User: The target is the C-CAP/cofactor C-like domain of human tubulin-specific chaperone C: PKKAEGDLGPSWVCGFSNLESQVLEKRASELHQRDVLLTELSNCTVRLYGNPNTLRLTKAHSCKLLCGPVSTSVFLEDCSDCVLAVACQQLRIHSTKDTRIFLQVTSRAIVEDCSGIQFAPYTWSYPEIDKDFESSGLDRSKNNWNDVDDFNW

The starting minibinder is: QLEIKAKIKYDKNGRPSKIRVSYYYDASSEDDDDDELSFPRGQMIRLVKVEPGEDAEELKRELVEEAEREARR

Structure prediction before any mutation:
């Protein structure tokens, strides 16, 4: 199959976009080592039962996101009034407010241009979560959820 | 038992730019209508931006009072 020249949409992205007041989920076969984009969501609950490679959440308002362990990075931008459970190597948060994050992270989280961000340890669980953590390569014995890099404030 | 720490951070021009509030509590978990996430025990951290023209000391006081209410005993 051949795509038109110049069609450079997000490479190999799975996720949800432009939805309001939905309860959404994805399972491990959809998520394994995929790059996930969640964008333009309002009043949604999203449950991702698996091990993505990356996760980007942008323009999410009044949402709850529960995500299995992410192998590399999570990026949050332009979000507000959210509750998130994320586990990853690197977390970066930009232009986000009034959001509570239940976090497992290897490196210090990077926060820029945010207000009202609250951190607590990652507590989400589901039957396959131990297998997904094993697949992710994350070290569950060390959690730097409270070691936040607050430069560019 | 509740210990709340709040610190005003300043930018390179000496103006207040953000407030970091951390508090430590030892409370039993409460069922807050979300059984998928346990309310944590231990340290929580809140980061709040100080907007131009805001009174940083007053904002800090408000944030400490809010943290006291959230810590519920």
């Amino acid at each position: 199959p051949k795509k038109a020249e110049g069609d450079l949409g997000p490479s190999w992205v799975c996720g949800f976009s432009n939805l309001e007041s939905q309860v959404l989920e994805k399972r491990a076969s959809e998520l394994h080592q995929r790059d996930v984009l969640l964008t333009e969501l309002s009043n949604c609950t999203v449950r991702l039962y698996g091990n993505p490679n990356t996760l980007r959440l942008t323009k999410a308002h009044s949402c709850k996101l529960l995500c299995g362990p992410v192998s590399t990075s999570v990026f949050l931008e332009d979000c507000s009034d959210c509750v998130l459970a994320v586990a990853c190597q690197q977390l970066r948060i930009h232009s986000t407010k009034d959001t509570r994050i239940f976090l497992q992270v290897t490196s210090r989280a990077i926060v820029e241009d945010c207000s009202g961000i609250q951190f607590a340890p990652y507590t989400w669980s589901y039957p396959e979560i131990d297998k997904d953590f094993e697949s992710s390569g994350l070290d569950r014995s060390k959690n730097n959820w409270n070691d936040v890099d607050d430069f560019n404030w | 038992q509740l210990e709340i720490k709040a610190k005003i951070k300043y930018d390179k021009n000496g103006r207040p730019s953000k407030i970091r509030v951390s508090y430590y509590y030892d409370a039993s978990s409460e069922d807050d209508d979300d059984d998928e996430l346990s309310f944590p025990r231990g340290q929580m951290i809140r980061l709040v931006k100080v907007e131009p023209g805001e009174d940083a000391e007053e904002l800090k006081r408000e944030l400490v009072e809010e943290a006291e209410r959230e810590a519920r005993r």

What is the site like?

Expert: The target's strands present hydrophobic Leu66, Phe102 and Phe119 and basic Arg47, Lys64 and Arg100, while its loops add Trp145, Val148 and Asp150. All structures and binding outcomes here are computed, not measured. The starting design, our first baseline, has no reliable docked position, so its residues have no assignable contacts.

User: What would you expect the binder replacements isoleucine 45 to tyrosine and arginine 46 to histidine, both in strand 3, to do to binding?

Expert: Probably weaken it. The pair adds rings and removes a positive charge, but no dependable pose emerges to explain the loss.

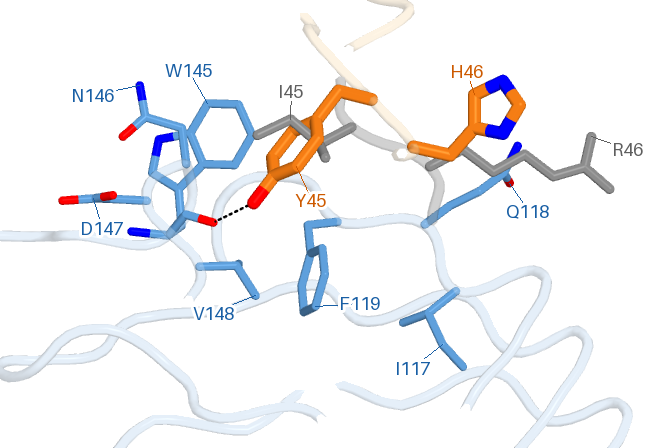
Isoleucine 45 to tyrosine and arginine 46 to histidine near target Phe119 and Trp145, with old side chains gray, new ones orange and target residues blue. Here and below, any dashes link polar atoms that lie close in one sampled model; the text follows the consensus of the predictions, so the two can differ.

User: Is the binder predicted to be better with tyrosine 23 to threonine in strand 2, glutamate 36 to tyrosine in a loop and leucine 47 to histidine in strand 3?

Expert: No, predicted worse. Docking stays uncertain, leaving the cause open.

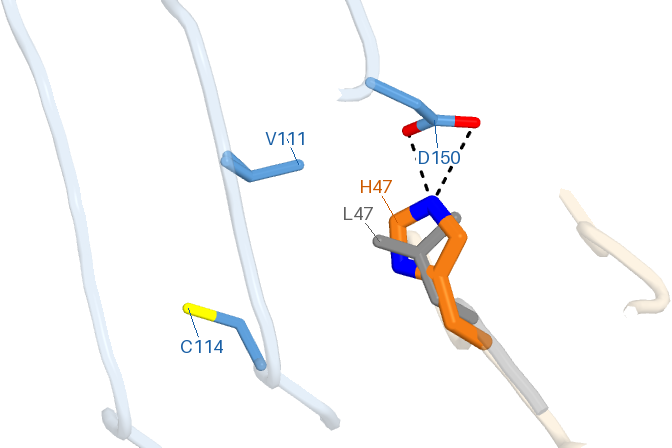
Leucine 47 to histidine near target Val111 and Asp150, with the old binder overlaid on the new pose.

User: Do glutamine 43 to isoleucine, isoleucine 45 to phenylalanine and lysine 49 to leucine together outperform the baseline?

Expert: No, they are predicted to underperform. Strand 3 becomes more hydrophobic without finding a clear place on the target.

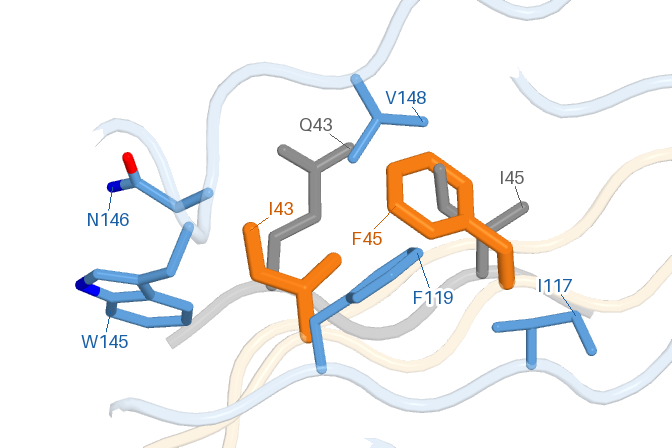
Glutamine 43 to isoleucine and isoleucine 45 to phenylalanine, overlaid near target Phe119 and Trp145.

User: In what direction, if any, would aspartate 34 to glutamine, in a loop, and isoleucine 45 to tryptophan move binding?

Expert: Predicted binding stays put. Removing a charge and adding a large ring leaves the placement unresolved.

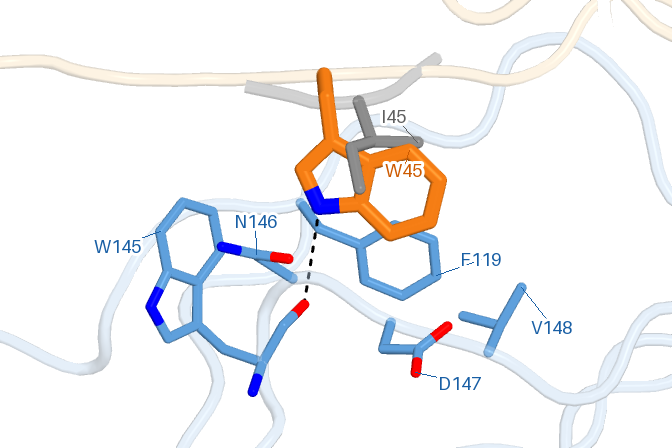
Isoleucine 45 to tryptophan near target Phe119 and Trp145.

User: What would you expect from serine 38 to alanine, in a loop, with leucine 47 to phenylalanine?

Expert: Probably no change in binding, and still no trustworthy pose.

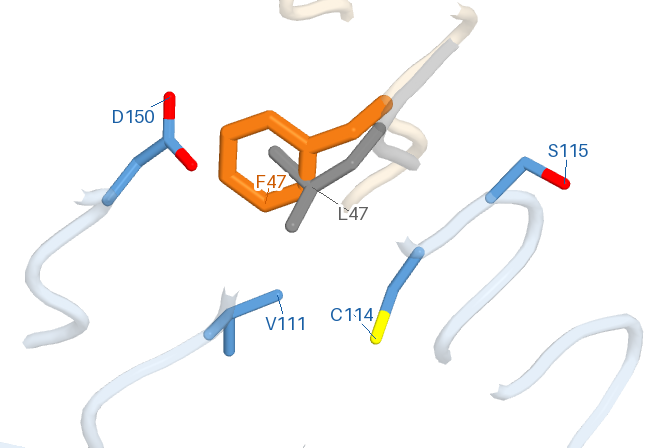
Leucine 47 to phenylalanine, overlaid near target Val111 and Cys114.

User: Are glutamine 43 to phenylalanine and methionine 44 to leucine predicted to make a better binder?

Expert: No, predicted comparable. These neighbouring hydrophobic side chains do not settle where strand 3 sits.

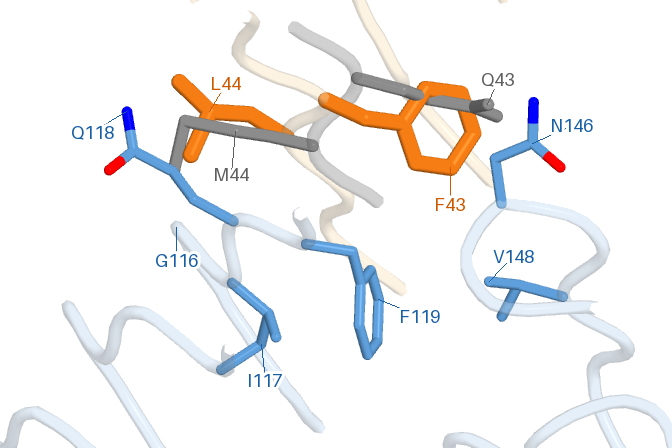
Glutamine 43 to phenylalanine and methionine 44 to leucine, overlaid near target Gln118 and Phe119.

User: Does the variant with serine 38 to isoleucine, isoleucine 45 to methionine and lysine 49 to tyrosine beat the baseline?

Expert: No, its computed performance is on par, with docking too doubtful to interpret.

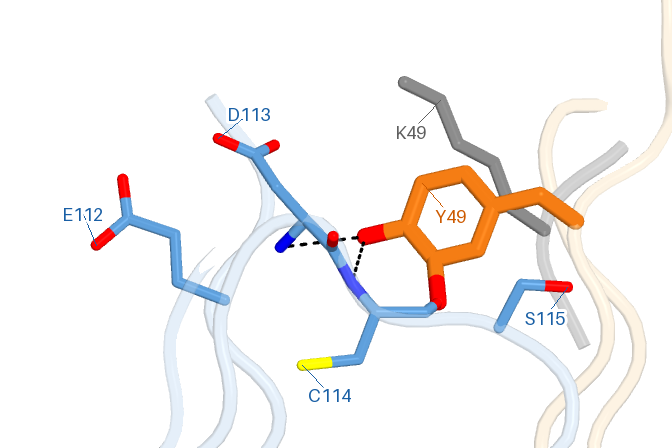
Lysine 49 to tyrosine near target Glu112 and Asp113.

User: Which way would glutamine 43 to tyrosine, isoleucine 45 to glycine and valine 48 to tyrosine move binding?

Expert: Neither way, as modelled. Glycine generally destabilizes strands, but a binder with no defined pose may have little binding to lose.

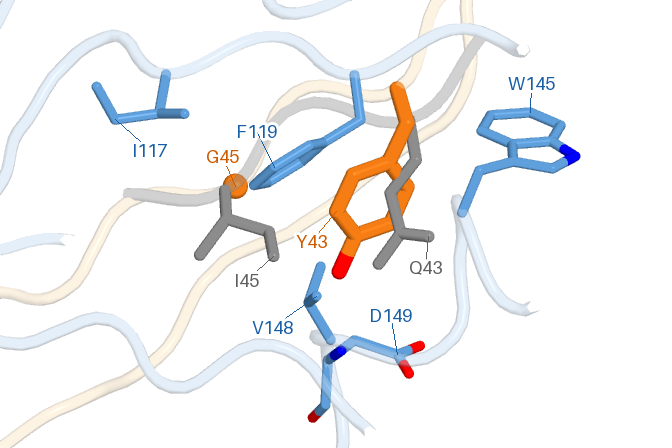
Glutamine 43 to tyrosine and isoleucine 45 to glycine, overlaid near target Phe119 and Val148.

User: What should lysine 5 to tyrosine in strand 1, proline 40 to alanine in a loop and glutamine 43 to glutamate do to binding?

Expert: Probably nothing. Again, no credible interface is predicted.

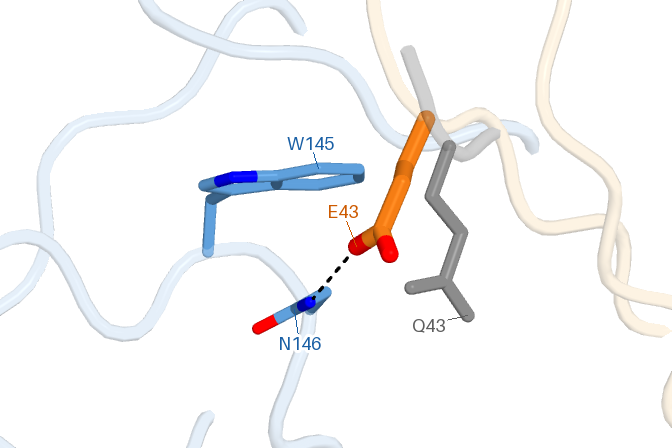
Glutamine 43 to glutamate near target Trp145 and Asn146.

User: Is tyrosine 25 to asparagine, in strand 2, with leucine 47 to isoleucine predicted to bind better?

Expert: No, predicted comparable. Isoleucine generally suits strands, yet the binder's position remains uncertain.

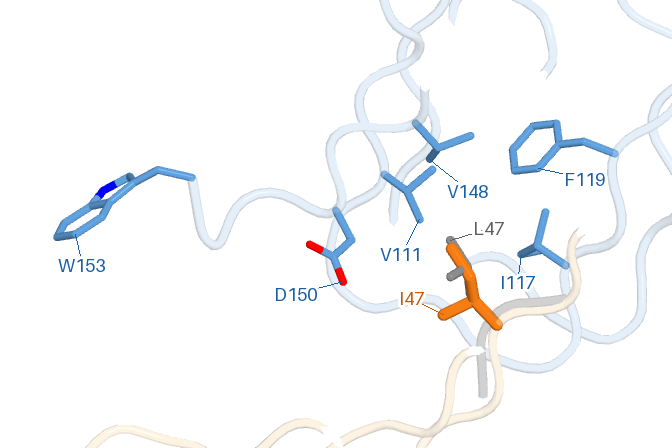
Leucine 47 to isoleucine near target Val111 and Ile117.

User: Does arginine 20 to valine, in strand 2, with lysine 49 to glutamine outperform the baseline?

Expert: No, it is predicted to underperform. Losing positive charge might reduce attraction to the target's acidic residues, though there is no firm pose to support that.

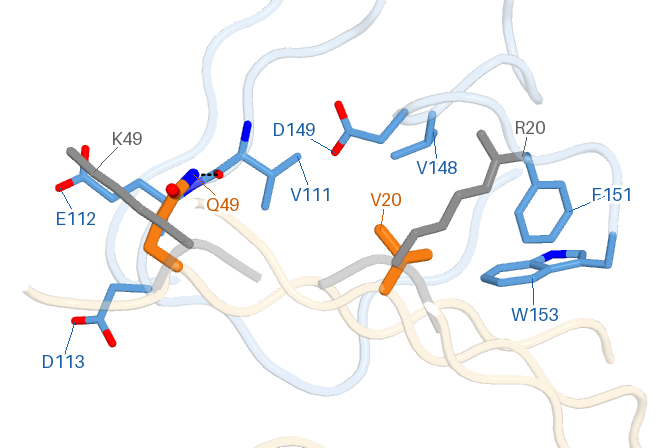
Arginine 20 to valine and lysine 49 to glutamine, overlaid near target Glu112, Asp113 and Asp149.

User: In what direction would glutamine 43 to isoleucine with glutamate 70 to histidine, in helix 2, move binding?

Expert: Upward, in the prediction, and this pair becomes the baseline. The binder now has a defined pose. Its Ile43 forms a backbone hydrogen bond with the backbone of target Phe119 and rests against target Trp145, Asn146 and Val148. Binder His70 only grazes target Gln118.

A beta-branched hydrophobic side chain plausibly keeps strand 3 extended for pairing while covering a nonpolar patch. Still, neither replacement appears alone, and Ile43 also features in the third round's weaker variant, so the accompanying changes matter.

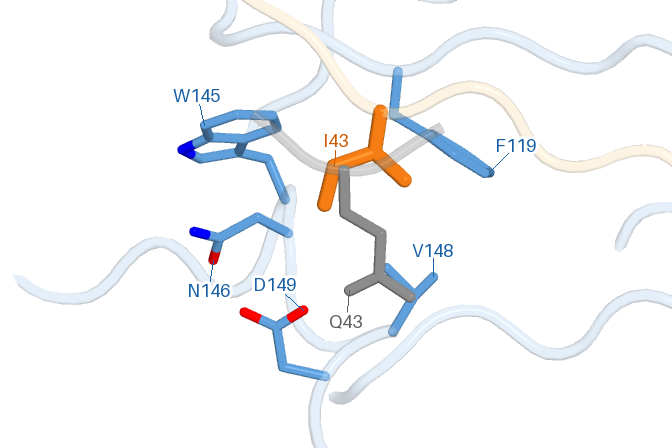
Glutamine 43 to isoleucine, overlaid near target Phe119, Trp145 and Val148.

User: In this baseline, binder Lys7 in strand 1 has no consistent target contact, and Gly42 in strand 3 just brushes target Phe119. What would you expect from lysine 7 to isoleucine and glycine 42 to tyrosine?

Expert: Stronger predicted binding, so both carry forward. Binder Ile7 leans on target Trp153, while Tyr42 hydrogen-bonds to target Arg100 and lies against Arg100, Phe102, Gln118 and Ala120. Tyrosine seems suited to this mixed surface, offering both a broad ring and a polar tip.

The pose also shifts: binder Arg20 gains packing and a salt bridge with target Asp150, and binder Tyr24 hydrogen-bonds to target Asn146. The gain could come from either replacement or the repositioning.

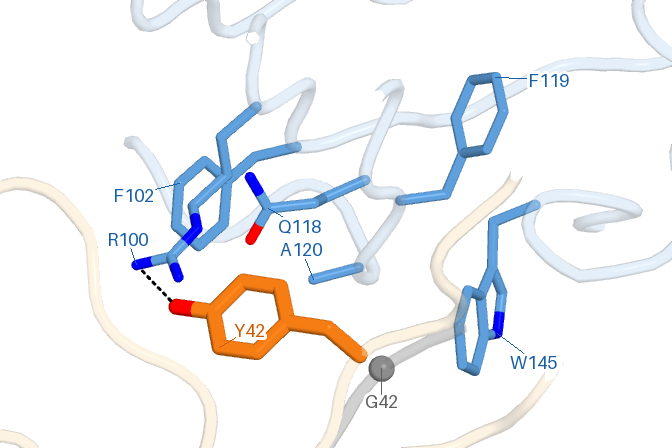
Glycine 42 to tyrosine near target Arg100, Phe102 and Ala120.

User: Binder Leu37, in a loop, nestles among target Leu66, Ala85, Phe102 and Trp124, and Arg20 and Tyr42 have the contacts just described. Are arginine 20 to leucine, leucine 37 to glutamate and tyrosine 42 to glycine predicted to make a better binder?

Expert: No, predicted far worse, and the baseline stands. The defined pose disappears. This round removes a salt bridge, strips away the tyrosine ring and brings a charge to a hydrophobic patch. Any of these could contribute.

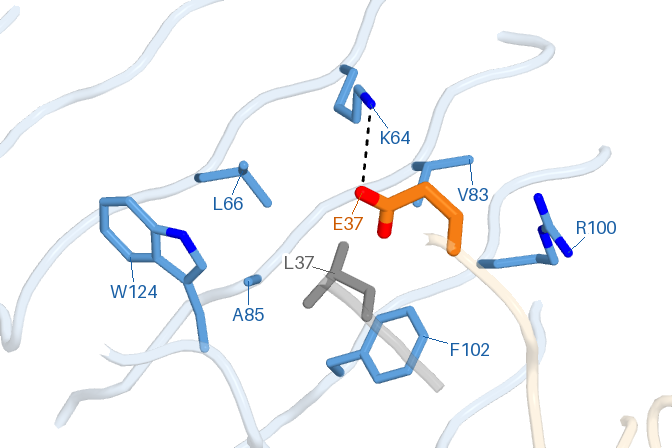
Leucine 37 to glutamate near target Leu66, Phe102 and Trp124.

User: Binder Leu37 occupies that same patch, while Leu47 lightly contacts target Asp113, Cys114 and Ser115. Does leucine 37 to phenylalanine with leucine 47 to valine outperform the baseline?

Expert: No, it is predicted to underperform by a wide margin, and reliable docking is lost. Both new residues are hydrophobic, so shape probably matters. Phenylalanine may crowd the patch, or valine may reach too little of the target; this round cannot separate the two.

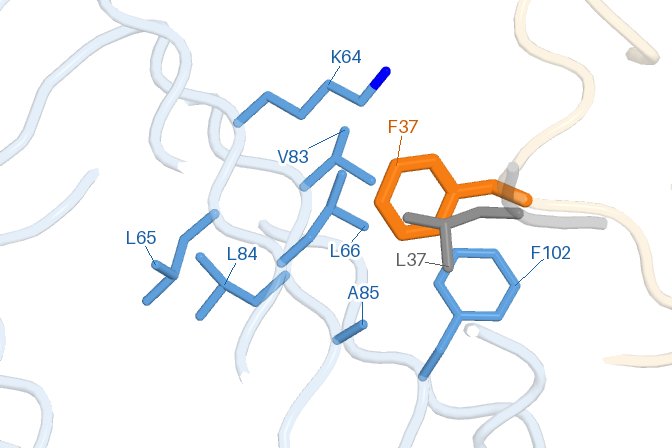
Leucine 37 to phenylalanine near target Leu66, Ala85 and Phe102.

User: Binder Ile4, in a loop, has no lasting target contact. In strand 2, Lys18 forms a salt bridge with target Asp113, and Tyr25 hydrogen-bonds to target Arg100 and Gln118 while resting on the latter. Which way would isoleucine 4 to proline, lysine 18 to serine and tyrosine 25 to phenylalanine move binding?

Expert: Upward, as computed, and all three join the baseline. Neither Pro4 nor Ser18 holds a contact with the target. Phe25 stays against target Gln118 but loses the hydrogen bonds, while binder Asp31, in helix 1, gains a salt bridge with target Arg100.

Removing the hydroxyl may free that arginine for a charged partner, and proline may stiffen its loop. Both ideas are tentative, since the replaced positions themselves gain no contacts.

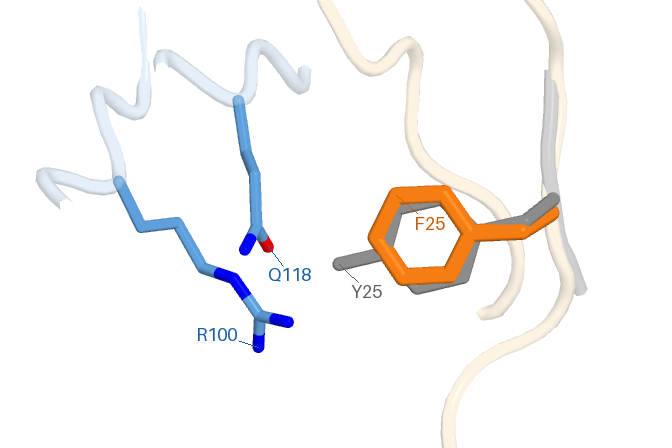
Tyrosine 25 to phenylalanine near target Arg100 and Gln118.

User: Which design is best overall?

Expert: The one carrying Pro4, Ile7, Ser18, Phe25, Tyr42, Ile43 and His70: QLEPKAIIKYDKNGRPSSIRVSYYFDASSEDDDDDELSFPRYIMIRLVKVEPGEDAEELKRELVEEAERHARR

It is predicted to bind far better than the start, with moderate confidence in its interface.

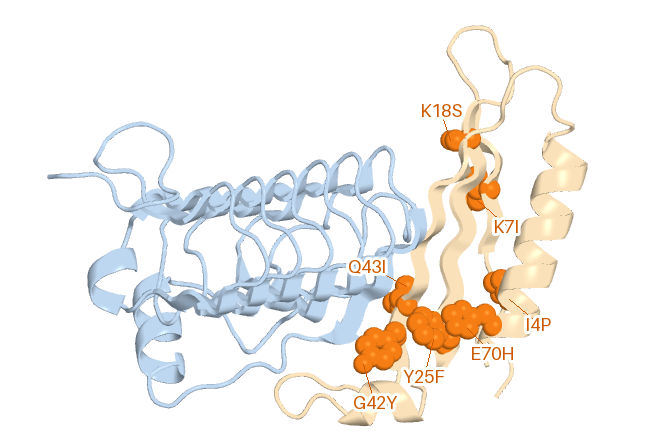
The final complex, with the target pale blue, the binder pale orange and side chains that differ from the start as orange spheres.

User: What does this target want from a binder?

Expert: The predictions favor a largely hydrophobic strand that pairs with the target's backbone: binder Ile43 with target Phe119, Ile45 with target Gly116 and Ile117, and Leu47 with target Cys114. Their aliphatic side chains cover target Trp145, Phe119 and Val111, respectively.

Alongside that strand, they favor binder Leu37 in the target's Leu66 and Phe102 patch, and a ring that can hydrogen-bond, Tyr42, against target Arg100. Binder Phe25 and Met44 cover target Gln118, and binder Phe39 covers target Ala120 and Pro121. Complementary charges surround this core: binder Asp31 meets target Arg100, Asp34 and Glu36 meet target Lys64, Glu36 also reaches target Arg47, and Lys9 meets target Asp150.

The predictions most disfavor combinations that put charge or extra bulk at binder position 37 while removing the Tyr42 ring and Arg20 charge or shortening Leu47. Simply adding aromatic residues along positions 43 to 49 brings no predicted gain in the combinations tried.